A tyrosine on one helix of NusB, a bacterial transcription antitermination protein, lay at the heart of the site modelled for this nanobody. The structures here were computed, and every effect on binding came from a prediction model's assessment of the interface, with nothing measured.

Target sequence: MNNPSTPSARRKARRFTLQALYQWQLAGAAVSDIEAQFLANQDFAKVDREYFHDLLHGVLGQVKTLDEQLTPYLDRRVEELSQVEKAILRLGAFELKERQDVPYRVVINEGIELAKVFGAEDSFKYVNGVLDKLARQLRYAEASERRPRD

Starting nanobody: QVQLQESGGGLVQPGGSLRLSCAASGFTSGIQFMSWVRQAPGEGREWVSSIFVGGGATYYDDSVKGRFTIARDNVKNTLYLLMDSLKSDDTAVYYCTTFDFRATSGGGGLVWGQGTQVTVSS

Predicted structure:
């Protein structure tokens, strides 16, 4: 817990970001209002607050771009996705695009885990397929790097 | 498991008022944001209003601002929608919905109630 940016603290930030994105997608409140409510009402002692801020503002600051990047890999329009899948995919797309310090396999795995907890029974398979294809586009050099038995 | 049950719908005259209730059973601290959504016959679902559980901040669709008031009783875990100055355009099934962020199993934390019918007719 004393580490400012541990994997666990970042996972908690992703979970809060998913919740905040869901609320935004439903209600359309200003991002600063949503963030303020989370900071006031949730326990951030073990959460990477800077990562939560970066993810939330980063996604909502470029939703149109993220949706455009996801669209080629979706089986329907973005507006037709479930609220949970939409939020997970937007978050994953943002990390793949803007958080090069996070390996793309970690981004995909975190998205799968969120989908397993919060999504419909098979949502994690869909999330995996979409983010894997997007990672090949956005992380081509990293995705093409030879690794022992992919 | 969080379960939501709406009540309070009915038939009212234009200009009339109703209070909808949404009782939440199995409520957890993972529920931080509760909403009303409505669906008119042949239409898609339309967001109406939301409230933060902890801080009480409220949000409204422009079509209902000044006429509808969302409120929550923290002790009873009951969400309300006070609807005044009702118009024929407000006729819809009204749903209470939330996302339980403490869900631990597949099937998600997304929860909808069964809905309650509001009909505004002279």
């Amino acid at each position: 817990m004393n580490n400012p940016s541990t994997p666990s603290a970042r996972r908690k930030a992703r979970r809060f970001t998913l919740q905040a994105l869901y609320q935004w997608q439903l209600a359309g409140a200003a991002v600063s209002d949503i963030e303020a409510q989370f900071l006031a009402n949730q326990d951030f002692a073990k959460v990477d607050r800077e990562y939560f801020h970066d993810l939330l503002h980063g996604v909502l600051g470029q939703v149109k771009t993220l949706d455009e990047q996801l669209t080629p890999y979706l089986d329907r329009r973005v507006e037709e996705l479930s609220q949970v899948e939409k939020a997970i995919l937007r978050l994953g797309a943002f990390e793949l695009k803007e958080r090069q310090d996070v390996p793309y396999r970690v981004v995909i795995n975190e998205g799968i885990e969120l989908a397993k907890v919060f999504g419909a029974e098979d949502s994690f398979k869909y999330v995996n397929g979409v983010l894997d294809k997007l990672a090949r586009q956005l992380r081509y050099a990293e995705a093409s790097e030879r690794r022992p038995r992919d | 498991q969080v379960q939501l049950q709406e009540s309070g719908g009915g038939l009212v005259q234009p200009g009339g008022s109703l209070r909808l209730s949404c009782a939440a059973s199995g409520f957890t601290s993972g529920i931080q944001f509760m909403s009303w959504v409505r669906q008119a016959p042949g239409e898609g679902r339309e967001w109406v209003s939301s409230i933060f559980v902890g801080g009480g901040a409220t949000y409204y669709d422009d079509s209902v601002k000044g006429r509808f008031t969302i409120a929550r009783d923290n002790v009873k875990n009951t969400l309300y929608l006070l609807m005044d100055s009702l118009k024929s355009d407000d006729t819809a099934v009204y749903y209470c919905t939330t996302f339980d962020f403490r869900a631990t199993s597949g099937g998600g934390g997304l929860v909808w109630g069964q809905g309650t019918q509001v009909t505004v007719s002279s």

That residue, target Tyr22, was met by Phe99 and Leu110 of the binder's CDR3, whose backbone also hydrogen-bonded to target Arg15. The binder's Phe33, Trp47 and Tyr59 covered the target from Gln23 to Ala29, while its Phe52 and Gln32 reached target Gln37 and Gln42. Each trial made one mutation in the parent sequence, meaning the best nanobody up to that point.

Think of the first trial, tyrosine 59 to phenylalanine in CDR2, as a downgrade to predicted binding. Tyr59 had rested against target Ala29, and without its hydroxyl the nanobody could not be placed with confidence. A polar ring tip may suit this spot, though that packing contact alone did not explain the loss.

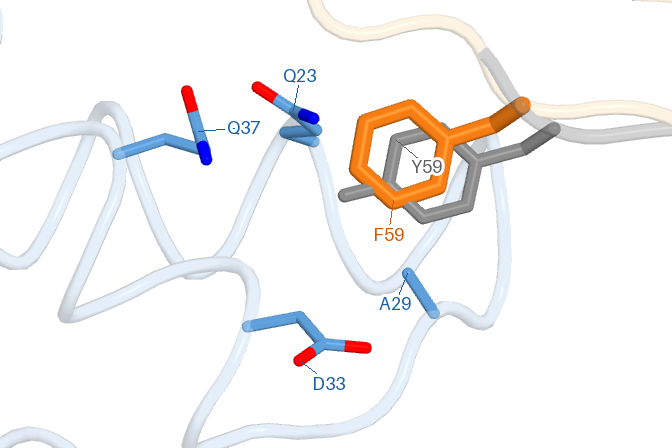
Tyrosine 59 (gray) to phenylalanine (orange), with target Gln23, Ala29, Asp33 and Gln37 in blue. In every panel, a dashed line is a polar contact in that particular model; a bond that most other predictions lack is treated as absent in the text.

The threonine 98 to tryptophan variant, modelled with NusB, was seemingly a weaker binder than the parent sequence. This CDR3 threonine had only grazed target Tyr22. Tryptophan gave no reliable pose, perhaps because its double ring had too little room.

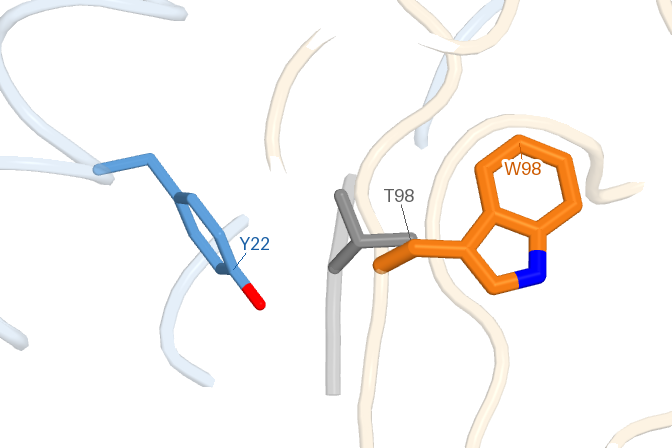
Threonine 98 to tryptophan, beside target Tyr22.

Per the model, binding moved downward after phenylalanine 33 to leucine in CDR1. The ring had lain against target Gln23 and Ala27, whereas the leucine variant's placement was uncertain. Leucine is also hydrophobic, so the ring's size or flat face probably mattered.

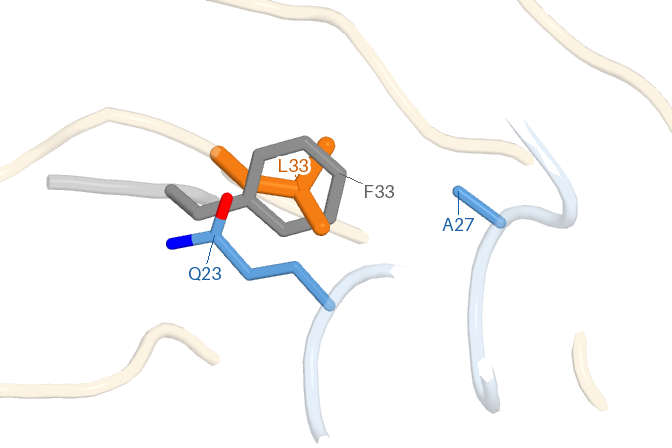
Phenylalanine 33 to leucine, with target Gln23 and Ala27.

For predicted binding, serine 50 to leucine in CDR2 was harmful. Serine had just brushed target Ala27, and leucine yielded no convincing complex. A light contact need not mean there is space to fill.

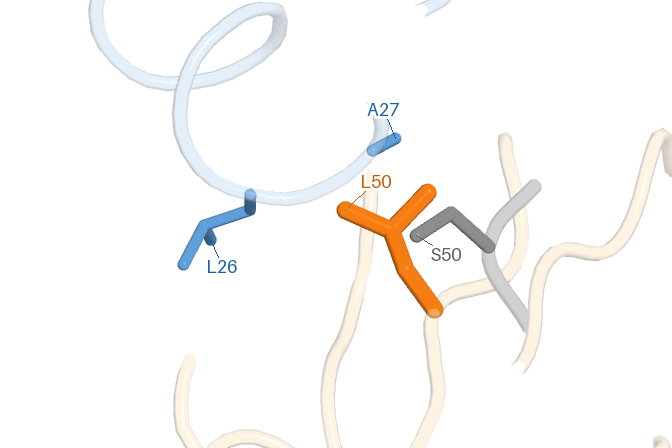
Serine 50 to leucine, near target Leu26 and Ala27.

The call for phenylalanine 33 to alanine was that computed binding went down. Cutting the side chain to a methyl removed the ring that had covered target Gln23 and Ala27, and left no dependable pose. As with leucine, lost packing surface was the likely cause.

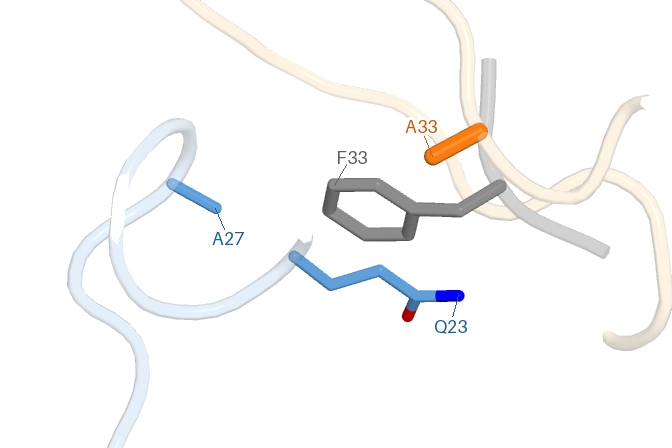
Phenylalanine 33 to alanine, with target Gln23 and Ala27.

The modelled interface after glutamine 32 to serine in CDR1 was plausibly as stable as before. Glutamine had packed against target Gln42, while the shorter serine only skimmed Gln42 and Gln23. A small polar residue seemed acceptable among these amides, but the parent sequence kept Gln32.

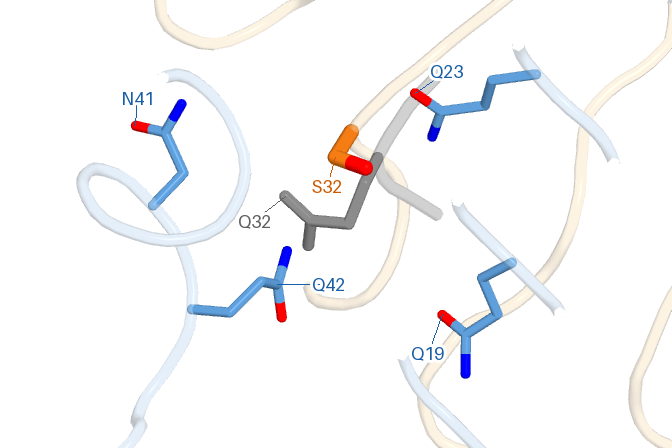
Glutamine 32 to serine, among target Gln19, Gln23, Asn41 and Gln42.

Serine 50 to valine counted as a downgrade to expected binding. Serine's faint contact with target Ala27 gave way to an unresolved binding mode, suggesting that even a modest branched hydrophobe was too bulky or too nonpolar here.

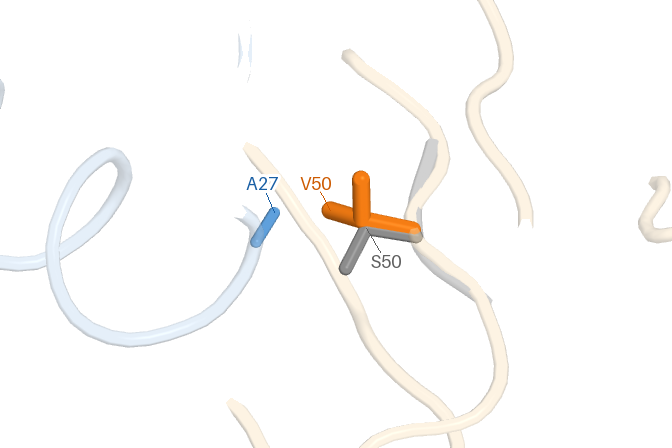
Serine 50 to valine, laid onto the parent's pose beside target Ala27.

Modelled in the complex, the phenylalanine 52 to isoleucine variant was seemingly a stronger binder. The CDR2 ring had touched target Gln23, Ile34 and Gln37, and isoleucine kept only Gln37. Meanwhile the binder's Phe33 traded its packing against target Ala27 for Tyr22. The smaller side chain may have let neighboring residues settle better, despite touching less itself. Ile52 entered the parent sequence.

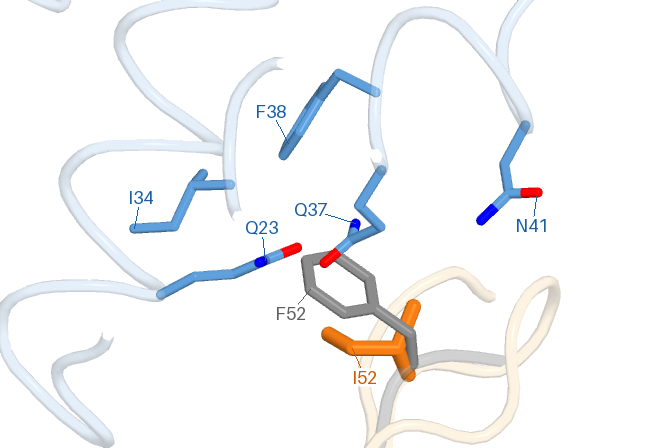
Phenylalanine 52 to isoleucine, with target Gln23, Ile34, Gln37, Phe38 and Asn41.

Per the model, isoleucine 52 to arginine moved binding sharply downward from that new parent. Isoleucine had leaned on target Gln37, but arginine produced no trustworthy pose. A long, charged side chain presumably fitted poorly where compact packing had served.

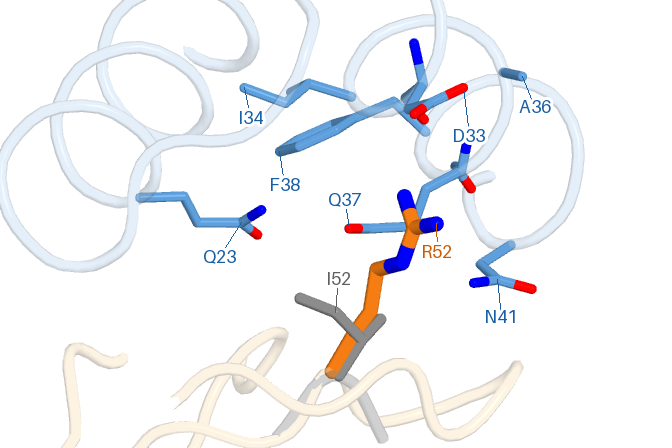
Isoleucine 52 to arginine, overlaid on the parent's pose near target Asp33, Ile34 and Gln37.

For computed binding, leucine 110 to phenylalanine in CDR3 was very harmful. Leucine had sat against target Tyr22, and the variant could not be positioned reliably. Aromatic rings can stack, but this space may not have accepted a larger, more rigid group.

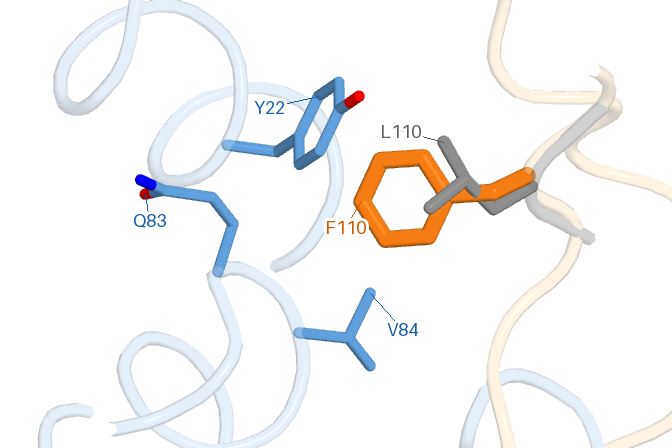
Leucine 110 to phenylalanine, laid onto the parent's pose with target Tyr22, Gln83 and Val84.

The prediction for serine 50 to tyrosine was that binding fell steeply. In this parent, Ser50 had no consistent target contact, yet tyrosine left the complex ill defined. With leucine and valine also disfavored, crowding was the simplest reading.

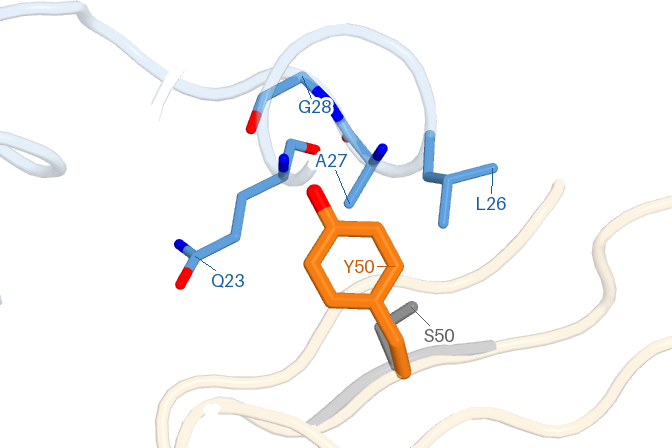
Serine 50 to tyrosine, superimposed on the parent's pose near target Gln23, Leu26, Ala27 and Gly28.

The predicted interface after tyrosine 59 to aspartate was plausibly far less stable. The ring had by then covered target Ala27 and Ala29, and aspartate gave no credible arrangement. Alanines offer nothing to compensate a buried charge. Together with the phenylalanine result, this suggested that both ring and hydroxyl were useful.

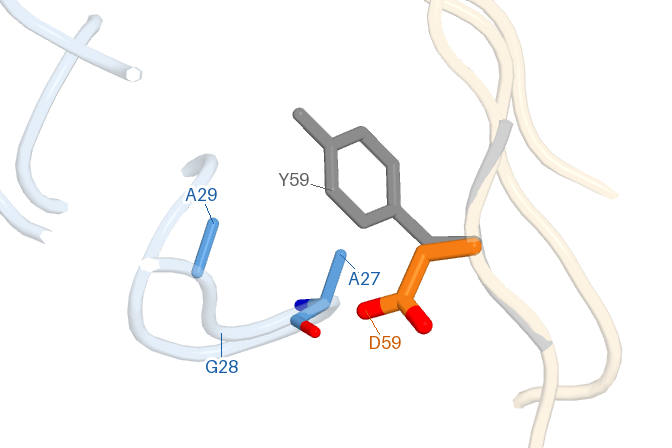
Tyrosine 59 to aspartate, overlaid on the parent's pose with target Ala27, Gly28 and Ala29.

Think of arginine 102 to leucine in CDR3 as neutral for predicted binding. Neither residue held a steady target contact, which probably explained the tolerance. A backbone hydrogen bond appeared between binder Gly108 and target Val117 without a clear benefit, and the parent sequence kept Arg102.

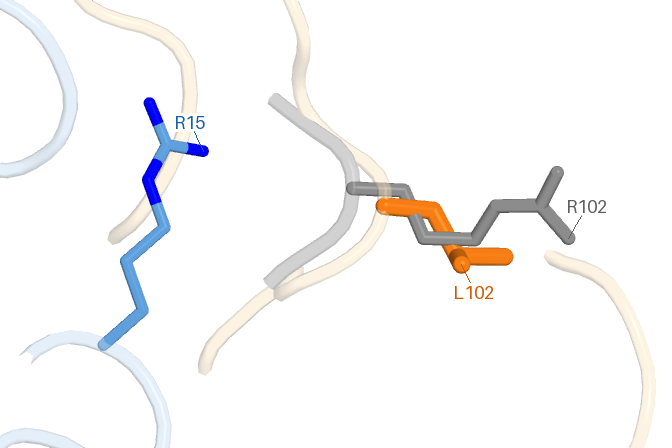
Arginine 102 to leucine, with target Arg15.

The glutamine 32 to leucine variant was, as modelled, seemingly a much weaker binder. In this parent, Gln32 had packed against target Gln19 and Gln42 and hydrogen-bonded to the latter. Leucine, whose side chain cannot make that bond, had no well-defined pose. Since serine had been tolerated in the earlier parent, polarity probably mattered more than length.

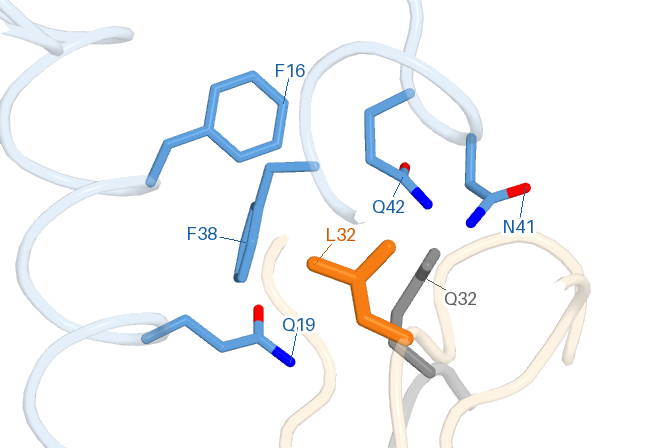
Glutamine 32 to leucine, among target Phe16, Gln19, Phe38, Asn41 and Gln42.

According to the model, binding moved far downward after phenylalanine 33 to asparagine. The ring had spanned target Tyr22, Gln23 and Leu26, and the small amide left the nanobody's placement in doubt. Like leucine and alanine, it apparently could not replace a broad aromatic face.

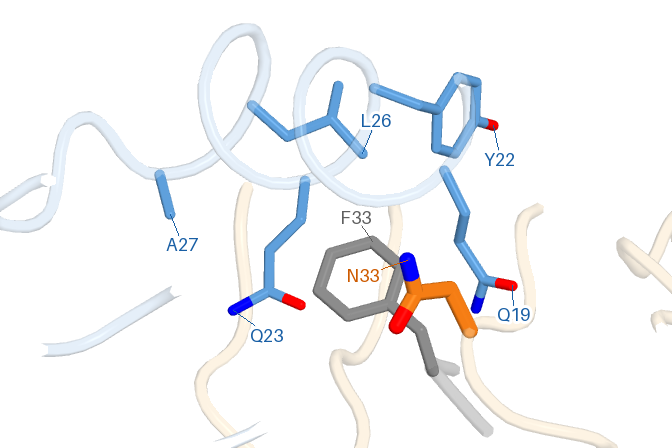
Phenylalanine 33 to asparagine, with target Gln19, Tyr22, Gln23, Leu26 and Ala27.

For predicted binding, phenylalanine 101 to methionine in CDR3 was beneficial. Both residues packed against target Gln19, so the contact changes lay elsewhere. Binder Phe33 regained target Ala27, and binder Gly109 formed a backbone hydrogen bond with target Phe118. In exchange, binder Gln32 stopped packing against target Gln42, and binder Ala103 lost its backbone bond to target Arg15. Flexible methionine may have allowed the loop to reseat, and it was carried forward alongside Ile52.

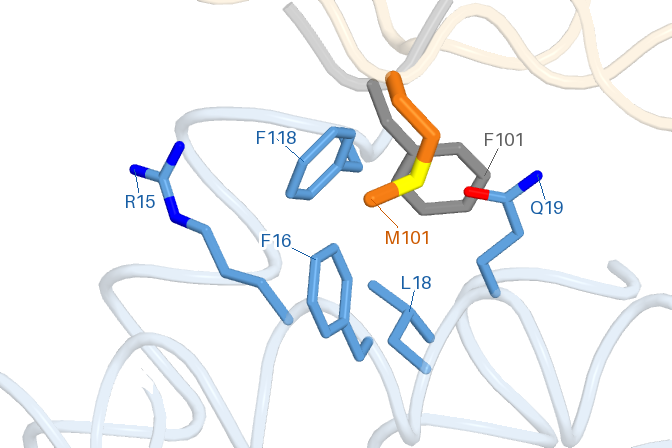
Phenylalanine 101 to methionine, with target Arg15, Phe16, Leu18, Gln19 and Phe118.

The call for phenylalanine 99 to leucine in CDR3 was that computed binding rose by a large margin. Leucine retained the contacts with target Gln19, Tyr22 and Phe118 but gave up Leu18 and Val84. The backbones of binder Met101 and Ala103 now bonded to target Arg15, and binder Gln32 again packed against target Gln42, although the bond from binder Gly109 to target Phe118 disappeared. Less bulk plausibly helped the loop's backbone approach Arg15. Leu99 joined the parent sequence.

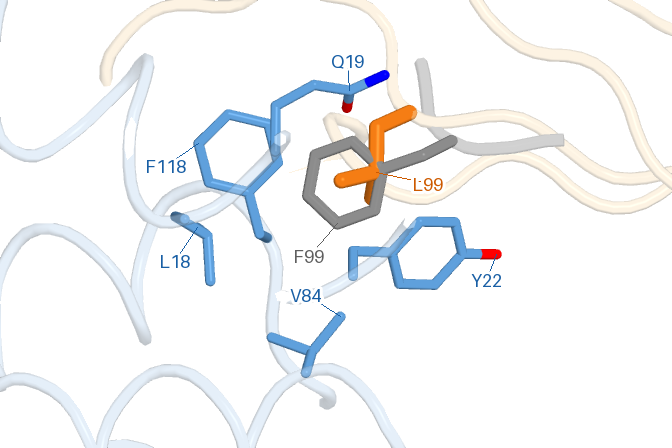
Phenylalanine 99 to leucine, among target Leu18, Gln19, Tyr22, Val84 and Phe118.

The modelled interface after serine 35 to tryptophan in CDR1 was plausibly much less stable. Serine had made only glancing contact with target Leu26, and no reliable complex emerged with tryptophan. The large ring probably overfilled the space, and Ser35 stayed.

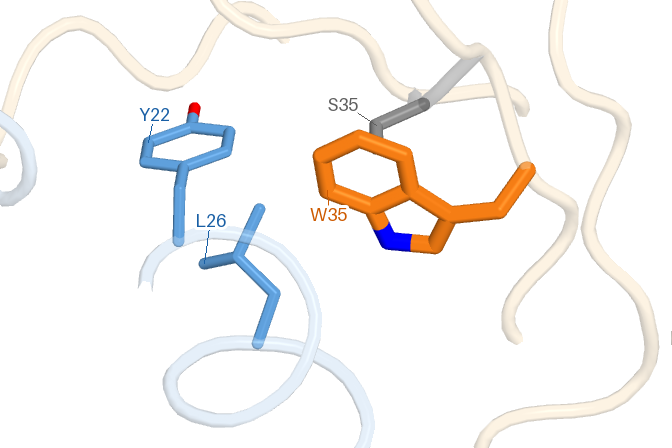
Serine 35 to tryptophan, beside target Tyr22 and Leu26.

The best design overall combined Ile52, Leu99 and Met101. Its interface was confidently modelled, and its predicted binding ranked far above that of the start.

Final sequence: QVQLQESGGGLVQPGGSLRLSCAASGFTSGIQFMSWVRQAPGEGREWVSSIIVGGGATYYDDSVKGRFTIARDNVKNTLYLLMDSLKSDDTAVYYCTTLDMRATSGGGGLVWGQGTQVTVSS

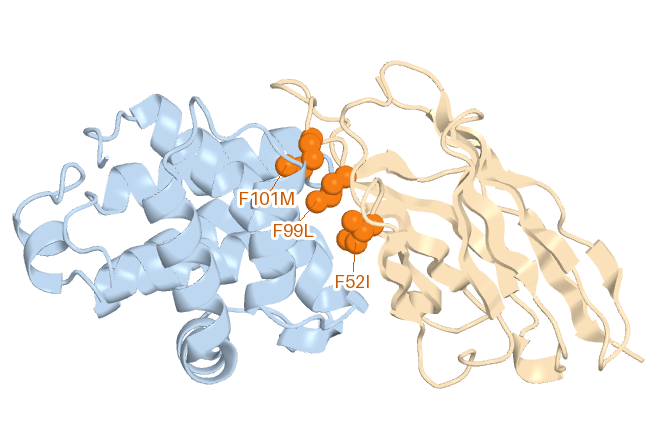
The whole final complex, with NusB in pale blue, the nanobody in pale orange and the side chains that differ from the start as orange spheres.

For this face of NusB, the predictions favored an aromatic cover over the stretch from target Tyr22 to Ala29. Binder Phe33 spanned target Tyr22, Gln23, Leu26 and Ala27, and binder Tyr59 covered Ala27 and Ala29. Framework Trp47, which was never varied, met target Leu26 and Ala27. Elsewhere, nonaromatic hydrophobes were preferred to phenylalanine: Ile52 against target Gln37, Leu99 against target Gln19, Tyr22 and Phe118, Met101 against target Phe16 and Gln19, and leucine at binder position 110.

The favored design also had a polar residue at position 32 facing target Gln42, and used its CDR3 backbone for hydrogen bonds, from Met101 and Ala103 to target Arg15 and from glycines 107 to 109 to the backbone of target Lys116 and Val117. The predictions argued against enlarging the binder's serines at 35 and 50, putting tryptophan at 98, placing a hydrophobe at 32, introducing charge at 52 or 59, or removing either the ring of Phe33 or the hydroxyl of Tyr59.